# A minibinder for a bacterial cupin

The surface this binder covers has an exposed strand, a patch of hydrophobic side chains and a loop rich in charged residues. It belongs to our target, a bacterial mannose-6-phosphate isomerase-like protein of the cupin superfamily.

Target sequence: MKITSFICCIIISTGLWAQTKSAILDFEPDQNYDNILVKKVYTDAHTSTFMIWIKKNVKPHKHIKHTEQVLVLEGKASVQLNDKEIIVQKGDWVTIPEQTIHAVKVLSKIPLKVISVQTPEFKGEDRVFVE

Our 66-residue starting binder: QFETYSQEKYELQQRFTTALEKADKSILDRTSRPVMSEFNAMVQAGATDEELEAFLQAELEKALSQ

Co-folded model of the target and the binder:
């Protein structure tokens, strides 16, 4: 009689680890910049996530076919949303639907640091200035 | 692995998209995404700001001649 020891090995896919965690709170600028630095964190067909540092301002603009959601990690700013202005700081979440005119004026001595999530996938194709 | 854009590249993109939108939104809708896919690939390959600007200018002229 053959005694077959069935050890059920848990197969752990190492590829899954590469996609699930980033220490984004520890991200710092990896090059010098004057005003705006954008770092892509993740992208696929459904979403794009960026870390953005802003020292001074972002000019009025809109995204024609993307919703942007922003979490403020550091700093303080005035944000234009169409005809309204709001003040944002660490912990604030802002939803910017498509076609919404938005601009940023940094109020803090430190840069405004944000996570920006755009849906669907964003390649820079529909961000336009507004005069 | 992460692409990083300074303001110069960000504004090159935004000037291109703005010019297309002002000319004709349907041109923007058809043209901009494939152009930006190539732009982003050129950035990853180490293209200079001069090369990137020349590329976008050529694509703008091509799109507006349709």
């Amino acid at each position: 009689m053959k005694i077959t020891s069935f050890i059920c090995c848990i197969i752990i896919s190492t590829g899954l680890w590469a996609q699930t965690k980033s220490a984004i709170l520890d991200f710092e600028p990896d090059q010098n910049y004057d005003n705006i630095l954008v770092k892509k964190v993740y992208t696929d067909a459904h979403t794009s996530t960026f870390m953005i540092w802003i020292k001074k301002n972002v000019k009025p603009h809109k995204h024609i076919k993307h919703t942007e959601q922003v979490l403020v990690l550091e700093g303080k700013a005035s944000v234009q949303l169409n005809d309204k202005e709001i003040i944002v700081q660490k912990g604030d979440w802002v939803t910017i639907p498509e076609q919404t005119i938005h601009a940023v004026k940094v109020l803090s001595k430190i840069p405004l640091k944000v996570i920006s999530v755009q849906t669907p996938e964003f390649k820079g194709e529909d961000r336009v200035f507004v005069e | 692995q992460f692409e990083t854009y300074s303001q110069e590249k960000y504004e090159l993109q935004q000037r291109f998209t703005t010019a297309l939108e002002k000319a004709d939104k349907s041109i923007l809708d058809r043209t901009s995404r494939p152009v930006m896919s190539e732009f982003n690939a050129m950035v990853q390959a180490g293209a200079t700001d001069e090369e990137l600007e020349a590329f976008l200018q050529a694509e703008l002229e091509k799109a507006l001649s349709q």

Every structure and binding effect here is computed, and none is measured. Each trial edits the working design, meaning the best binder so far.

## 1. Ser37Arg

We begin in the binder's second helix, where Ser37 hydrogen-bonds to target Lys123. My read on Ser37Arg is a large predicted loss in affinity. Arginine only grazes that lysine, and two hydrogen bonds to target Arg127 disappear. A long, positive side chain probably sits poorly beside lysine.

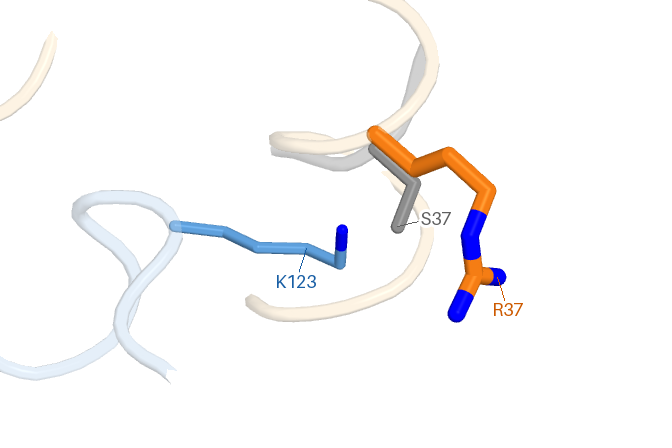
Ser37Arg beside target Lys123, with the old side chain gray, the new one orange and target residues blue. Dashes in these pictures mark polar contacts in a single prediction; the text counts only contacts that most of the models share.

## 2. Gln7Leu

Gln7, in the first helix, hydrogen-bonds to target Asn35 and pairs backbones with target Ile36. Set Gln7Leu against the working design, and predicted binding favors the working design. Leucine still touches Ile36, but both bonds go, suggesting that this spot needs a polar group.

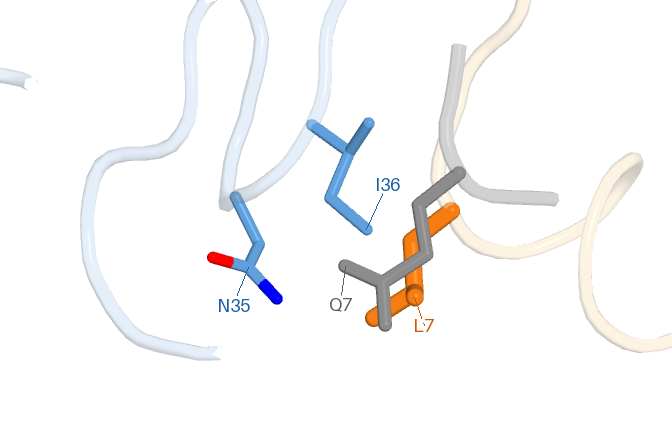
Gln7Leu with target Asn35 and Ile36.

## 3. Gln14Gly

Further along that helix, Gln14 hydrogen-bonds to target Arg127 and lies against target Val128 and Phe129. For Gln14Gly, predicted affinity rises, and we carry it forward. Glycine itself hardly reaches the target, but binder Tyr10 and Glu11 now meet Phe129. Removing the side chain may let the helix settle better, despite some lost contacts.

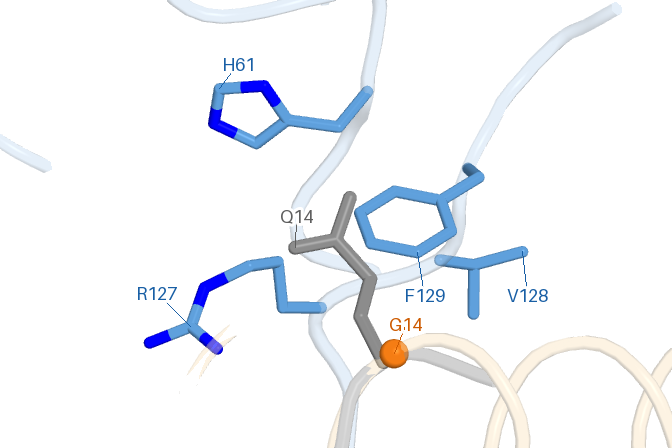
Gln14Gly with target His61, Arg127, Val128 and Phe129.

## 4. Asn40Tyr

Asn40, in the second helix, hydrogen-bonds to the backbone of target Lys123. Carrying Asn40Tyr, the binder is predicted to be weaker than the working design. Tyrosine keeps that bond and adds packing, so the contacts don't explain the loss.

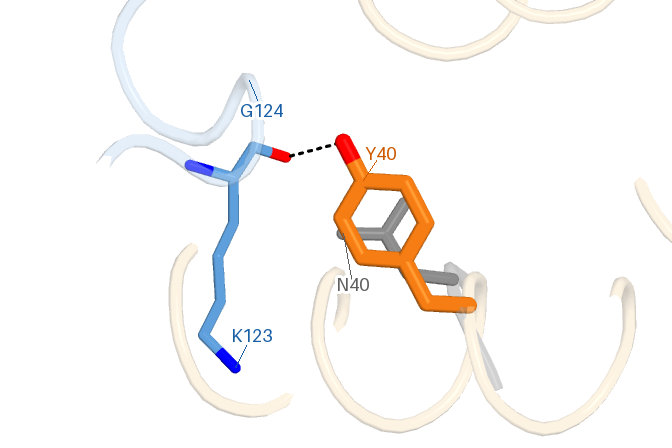
Asn40Tyr with target Lys123 and Gly124.

## 5. Glu11Ile/Leu28Phe/Arg33Tyr

Glu11 forms a salt bridge with target Lys59. In the second helix, Leu28 skims the surface and Arg33 bridges to target Glu121 and Glu125. I read this combination as a predicted loss in affinity. Phe28 gains contact with target Ile64, Asp126 and Val128, but those salt bridges vanish, which may outweigh the added packing.

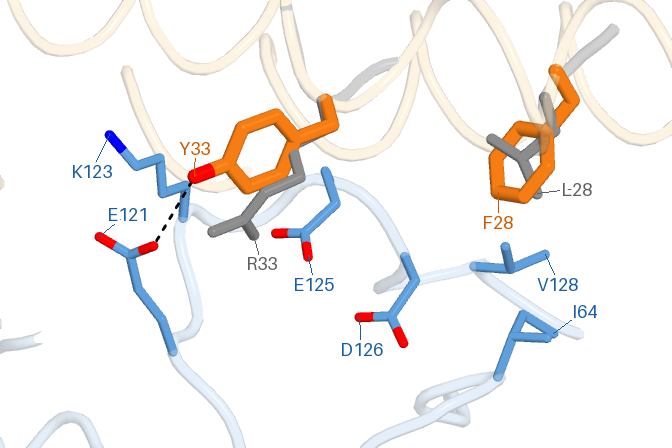
Arg33Tyr and Leu28Phe with target residues including Ile64, Glu121, Glu125 and Val128.

## 6. Phe2Asp/Tyr10Thr

Phe2, in the opening loop, rests on target Phe27 and Lys39 through Val41, while Tyr10 lies against target Ile36, Arg127 and Phe129. In predicted binding, the working design has a large advantage. The variant cannot be placed reliably. Losing two aromatic rings plausibly costs packing, though we can't divide the blame.

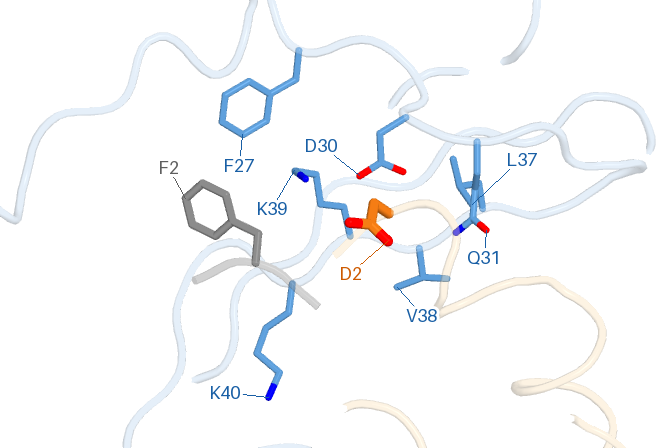
Phe2Asp, laid onto the earlier design's pose, near target Phe27, Lys39 and Lys40.

## 7. Glu3Asp/Ser6Ala/Arg15Glu

Glu3 holds target Lys40 by a backbone hydrogen bond and a salt bridge. Ser6 brushes the target strand, and Arg15 brushes target Phe129. For this variant, computed affinity falls. The replacements at 6 and 15 stay peripheral, while the shorter Asp3 loses the salt bridge, one possible contributor.

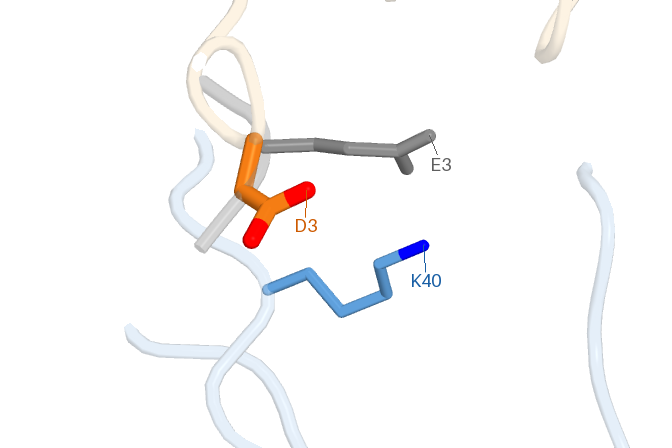
Glu3Asp beside target Lys40.

## 8. Gly14Ser/Asn40Arg/Ala58Glu

Gly14 sits near target Arg127 and Phe129, Asn40 bonds to target Lys123, and Ala58, in the third helix, has no lasting contact. With these edits, we expect a far weaker binder. Ser14 hydrogen-bonds to Arg127, but binder Tyr10 leaves target Ile36, and Arg40 approaches target Lys40. Crowding and charge repulsion could both contribute.

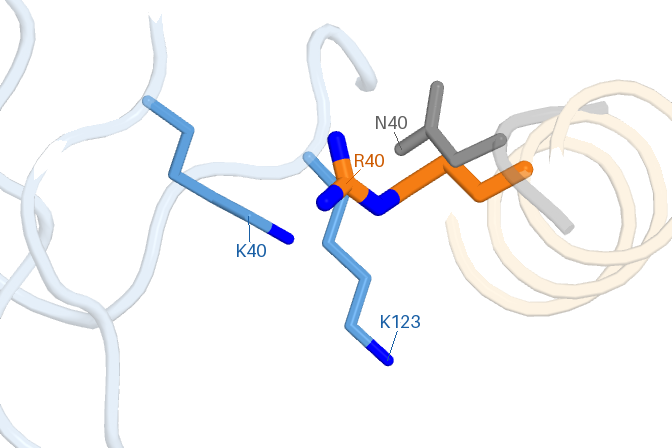
Asn40Arg with target Lys40 and Lys123.

## 9. Gln7Glu/Lys25Glu/Met36Phe

Gln7 bonds to target Asn35. In the second helix, Lys25 grazes target Ile64 and Lys65, and Met36 lies across target Lys123 and Glu125. My read is a large drop in predicted affinity. Glu7 keeps its bonds, Glu25 stays marginal, and Phe36 trades Lys123 for target Gly124. Contacts also fade elsewhere, perhaps because the binder shifts.

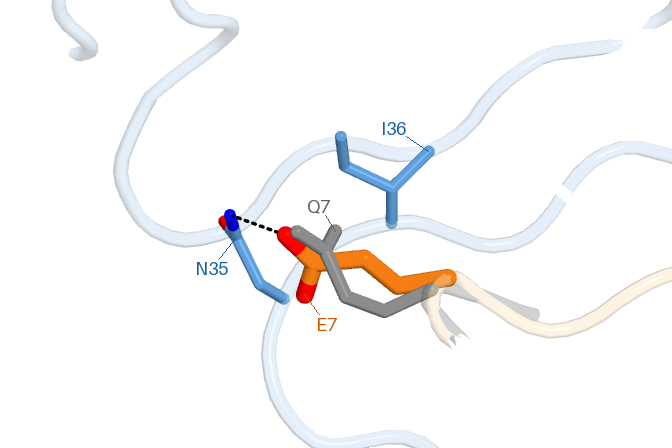
Gln7Glu with target Asn35 and Ile36.

## 10. Ser6Arg/Glu11Asp/Glu21Phe

Ser6 skims the target strand, Glu11 pairs with target Lys59, and Glu21, in the first helix, touches target Val128. Against the working design, modelled binding is a tie, so we keep none of these edits. Arg6 reaches target Gln31 through Tyr33, and Phe21 adds target Lys62 and Ile64, but Asp11 loses the salt bridge. The effects may cancel.

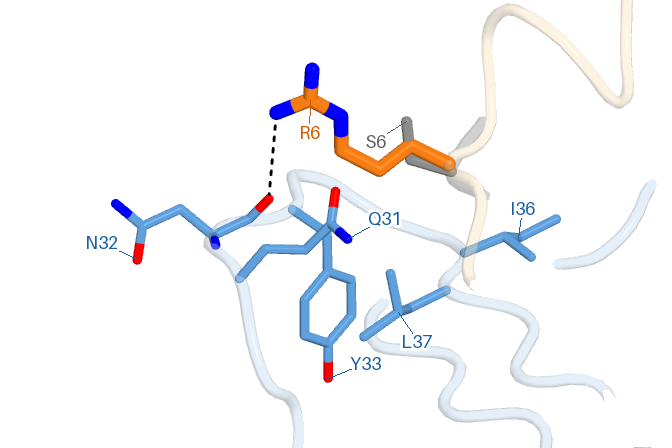
Ser6Arg near target Gln31, Asn32 and Tyr33.

## 11. Glu3Asp/Glu21Tyr

Glu3 pairs with target Lys40, and Glu21 rests against target Val128. For this pair of edits, predicted affinity rises, and both join the working design. Asp3 loses the salt bridge, while Tyr21 covers target Lys62, Ile64 and Val128 and hydrogen-bonds to that lysine. A ring with a polar tip plausibly suits this mixed patch, although neither edit is tested alone.

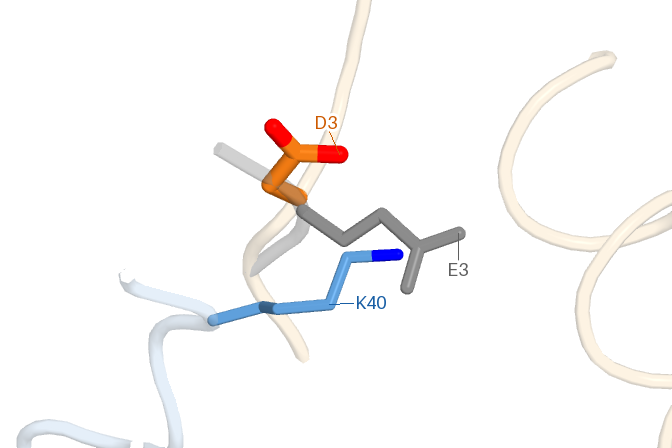
Glu3Asp next to target Lys40.

## 12. Tyr5Arg

Tyr5, in the binder's strand, lies against target Val38 and pairs with its backbone. Carrying Tyr5Arg, the binder is expected to bind more weakly. Arginine makes no lasting contact, so the edit probably loosens the strand pairing.

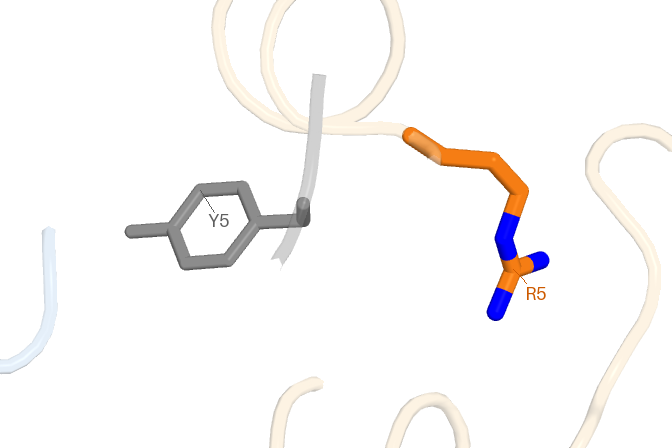
Tyr5Arg, with the old binder laid onto the new pose and no target residue close enough to draw.

## 13. Asp3Glu/Gln44Arg/Ser65Ala

Asp3 holds target Lys40 only through the backbone, Gln44 just brushes that lysine, and Ser65 lies outside the interface. I read this as a predicted gain in affinity, and we keep all three. Glu3 restores the salt bridge, and binder Phe2 gains contact with target Lys40 through Tyr42. Arg44 and Ala65 make no lasting contacts, but could contribute indirectly.

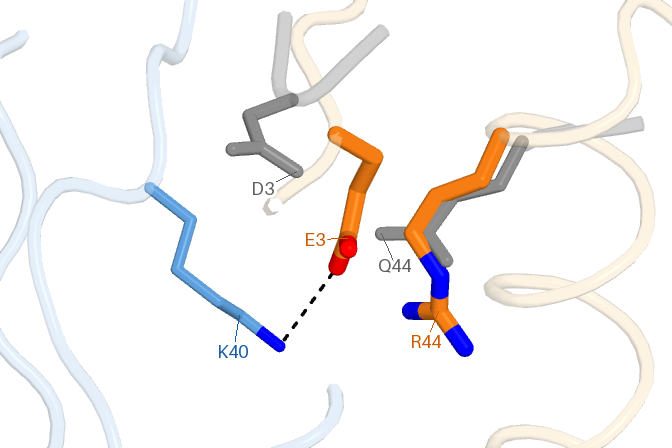
Asp3Glu and Gln44Arg with target Lys40.

## 14. Gln7Glu

Gln7 still bonds to target Asn35 and Ile36. Between Gln7Glu and the working design, predicted binding is even, and glutamine stays. Glutamate preserves both hydrogen bonds, which likely explains why it is tolerated where leucine is not.

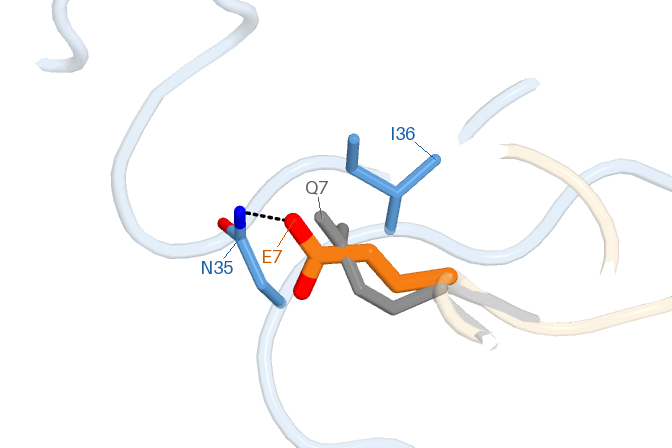
Gln7Glu beside target Asn35 and Ile36.

## 15. Gln7Glu/Met36Phe

Now the same edit beside target Asn35 comes with a change to Met36, which spans target Lys123 through Glu125. Computed affinity falls sharply. Since Gln7Glu alone is neutral, this points to Met36Phe. Both positions keep their partners, so those contacts offer no explanation. Perhaps a rigid ring fits the loop less well than flexible methionine.

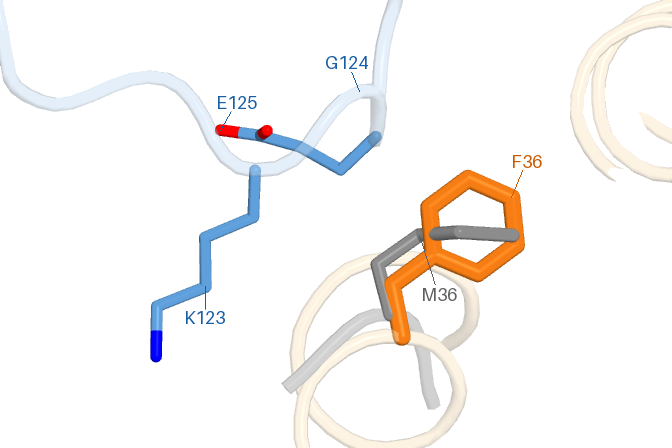
Met36Phe with target Lys123, Gly124 and Glu125.

## 16. Tyr10Arg/Arg15Glu/Ser37Asp

Tyr10 nestles among target Ile36, Arg127 and Phe129, Arg15 grazes that phenylalanine, and Ser37 bonds to target Lys123. With these edits, the binder is predicted to be far weaker. Asp37 gains a salt bridge to Lys123 and Glu15 stays peripheral, but Arg10 loses Phe129 and brings positive charge beside Arg127. That repulsion may contribute.

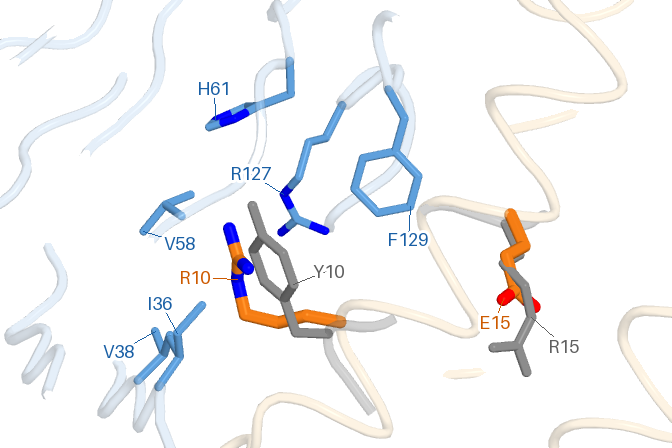
Tyr10Arg and Arg15Glu near target Ile36, Arg127 and Phe129.

## 17. Thr4Lys/Tyr5Met/Ser32Tyr

Thr4 and Tyr5 run along target Leu37 through Lys39, while Ser32 hydrogen-bonds to the backbone of target Glu125. My read here is a large predicted loss in affinity. No reliable bound arrangement emerges, so I can only suggest that the strand pairing and loop contact are disturbed together.

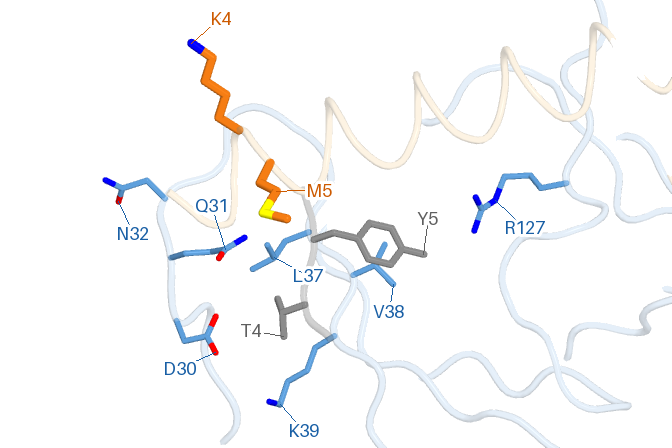
Thr4Lys and Tyr5Met, laid onto the earlier design's pose, near target Leu37, Val38 and Lys39.

## 18. Tyr10Trp

We return to Tyr10, against target Ile36, Arg127 and Phe129. In modelled binding, Tyr10Trp ties with the working design, and tyrosine stays. Tryptophan adds target Val58, Lys59 and His61, while binder Glu11 loses Phe129. Either ring seems to serve, with no evident benefit from extra reach.

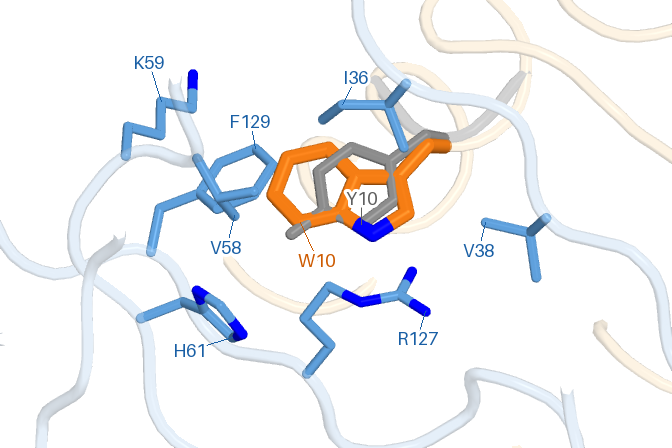
Tyr10Trp among target Ile36, Val58, Lys59, His61, Arg127 and Phe129.

## 19. Glu3Phe/Gln7Met/Thr17Met

Glu3 pairs with target Lys40, Gln7 bonds to target Asn35, and Thr17 bonds to the backbone of target Arg127. For this variant, predicted affinity falls steeply. All three replacements still touch the target, but those polar interactions disappear, and hydrophobic contact apparently cannot make up for them.

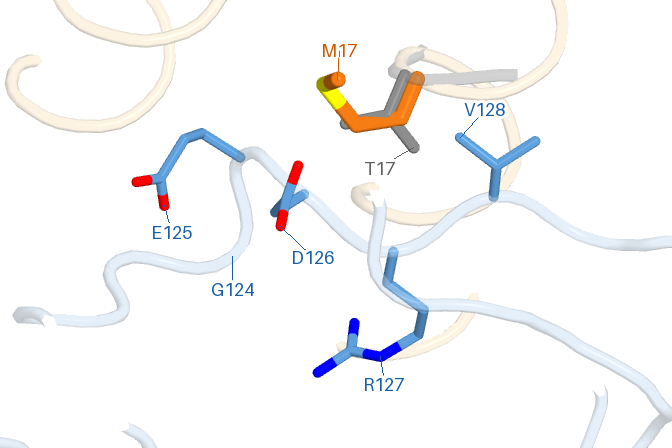
Thr17Met beside target Gly124 through Val128.

## What this target wants

The best design overall comes from trial 13. It carries Gln14Gly/Glu21Tyr/Gln44Arg/Ser65Ala and is predicted to bind far better than the start.

Final sequence: QFETYSQEKYELQGRFTTALYKADKSILDRTSRPVMSEFNAMVRAGATDEELEAFLQAELEKALAQ

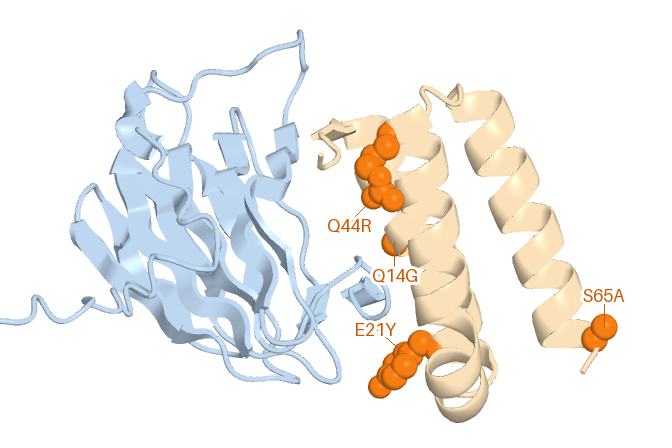
The final complex, with the target pale blue, the binder pale orange and side chains that differ from the start as orange spheres.

Along the target strand, the predictions favor backbone pairing, with binder Phe2 and Tyr5 supplying packing, Glu3 reaching target Lys40, and glutamine or glutamate at 7 bonding to target Asn35.

On the binder's first helix, they favor an aromatic ring at 10 and glycine at 14, both near target Phe129. They also support Glu11 and Thr17 for polar contacts and Tyr21 over target Lys62, Ile64 and Val128, though that evidence comes from combined edits.

Against the target's charged loop, they favor flexible methionine at binder position 36 and compact polar residues at 37 and 40, with less direct support for Ser32 and the salt bridges of Arg33. They argue against added bulk along this loop, positive charge beside target Lys123 or Arg127, and trading well-placed polar bonds for hydrophobic contact.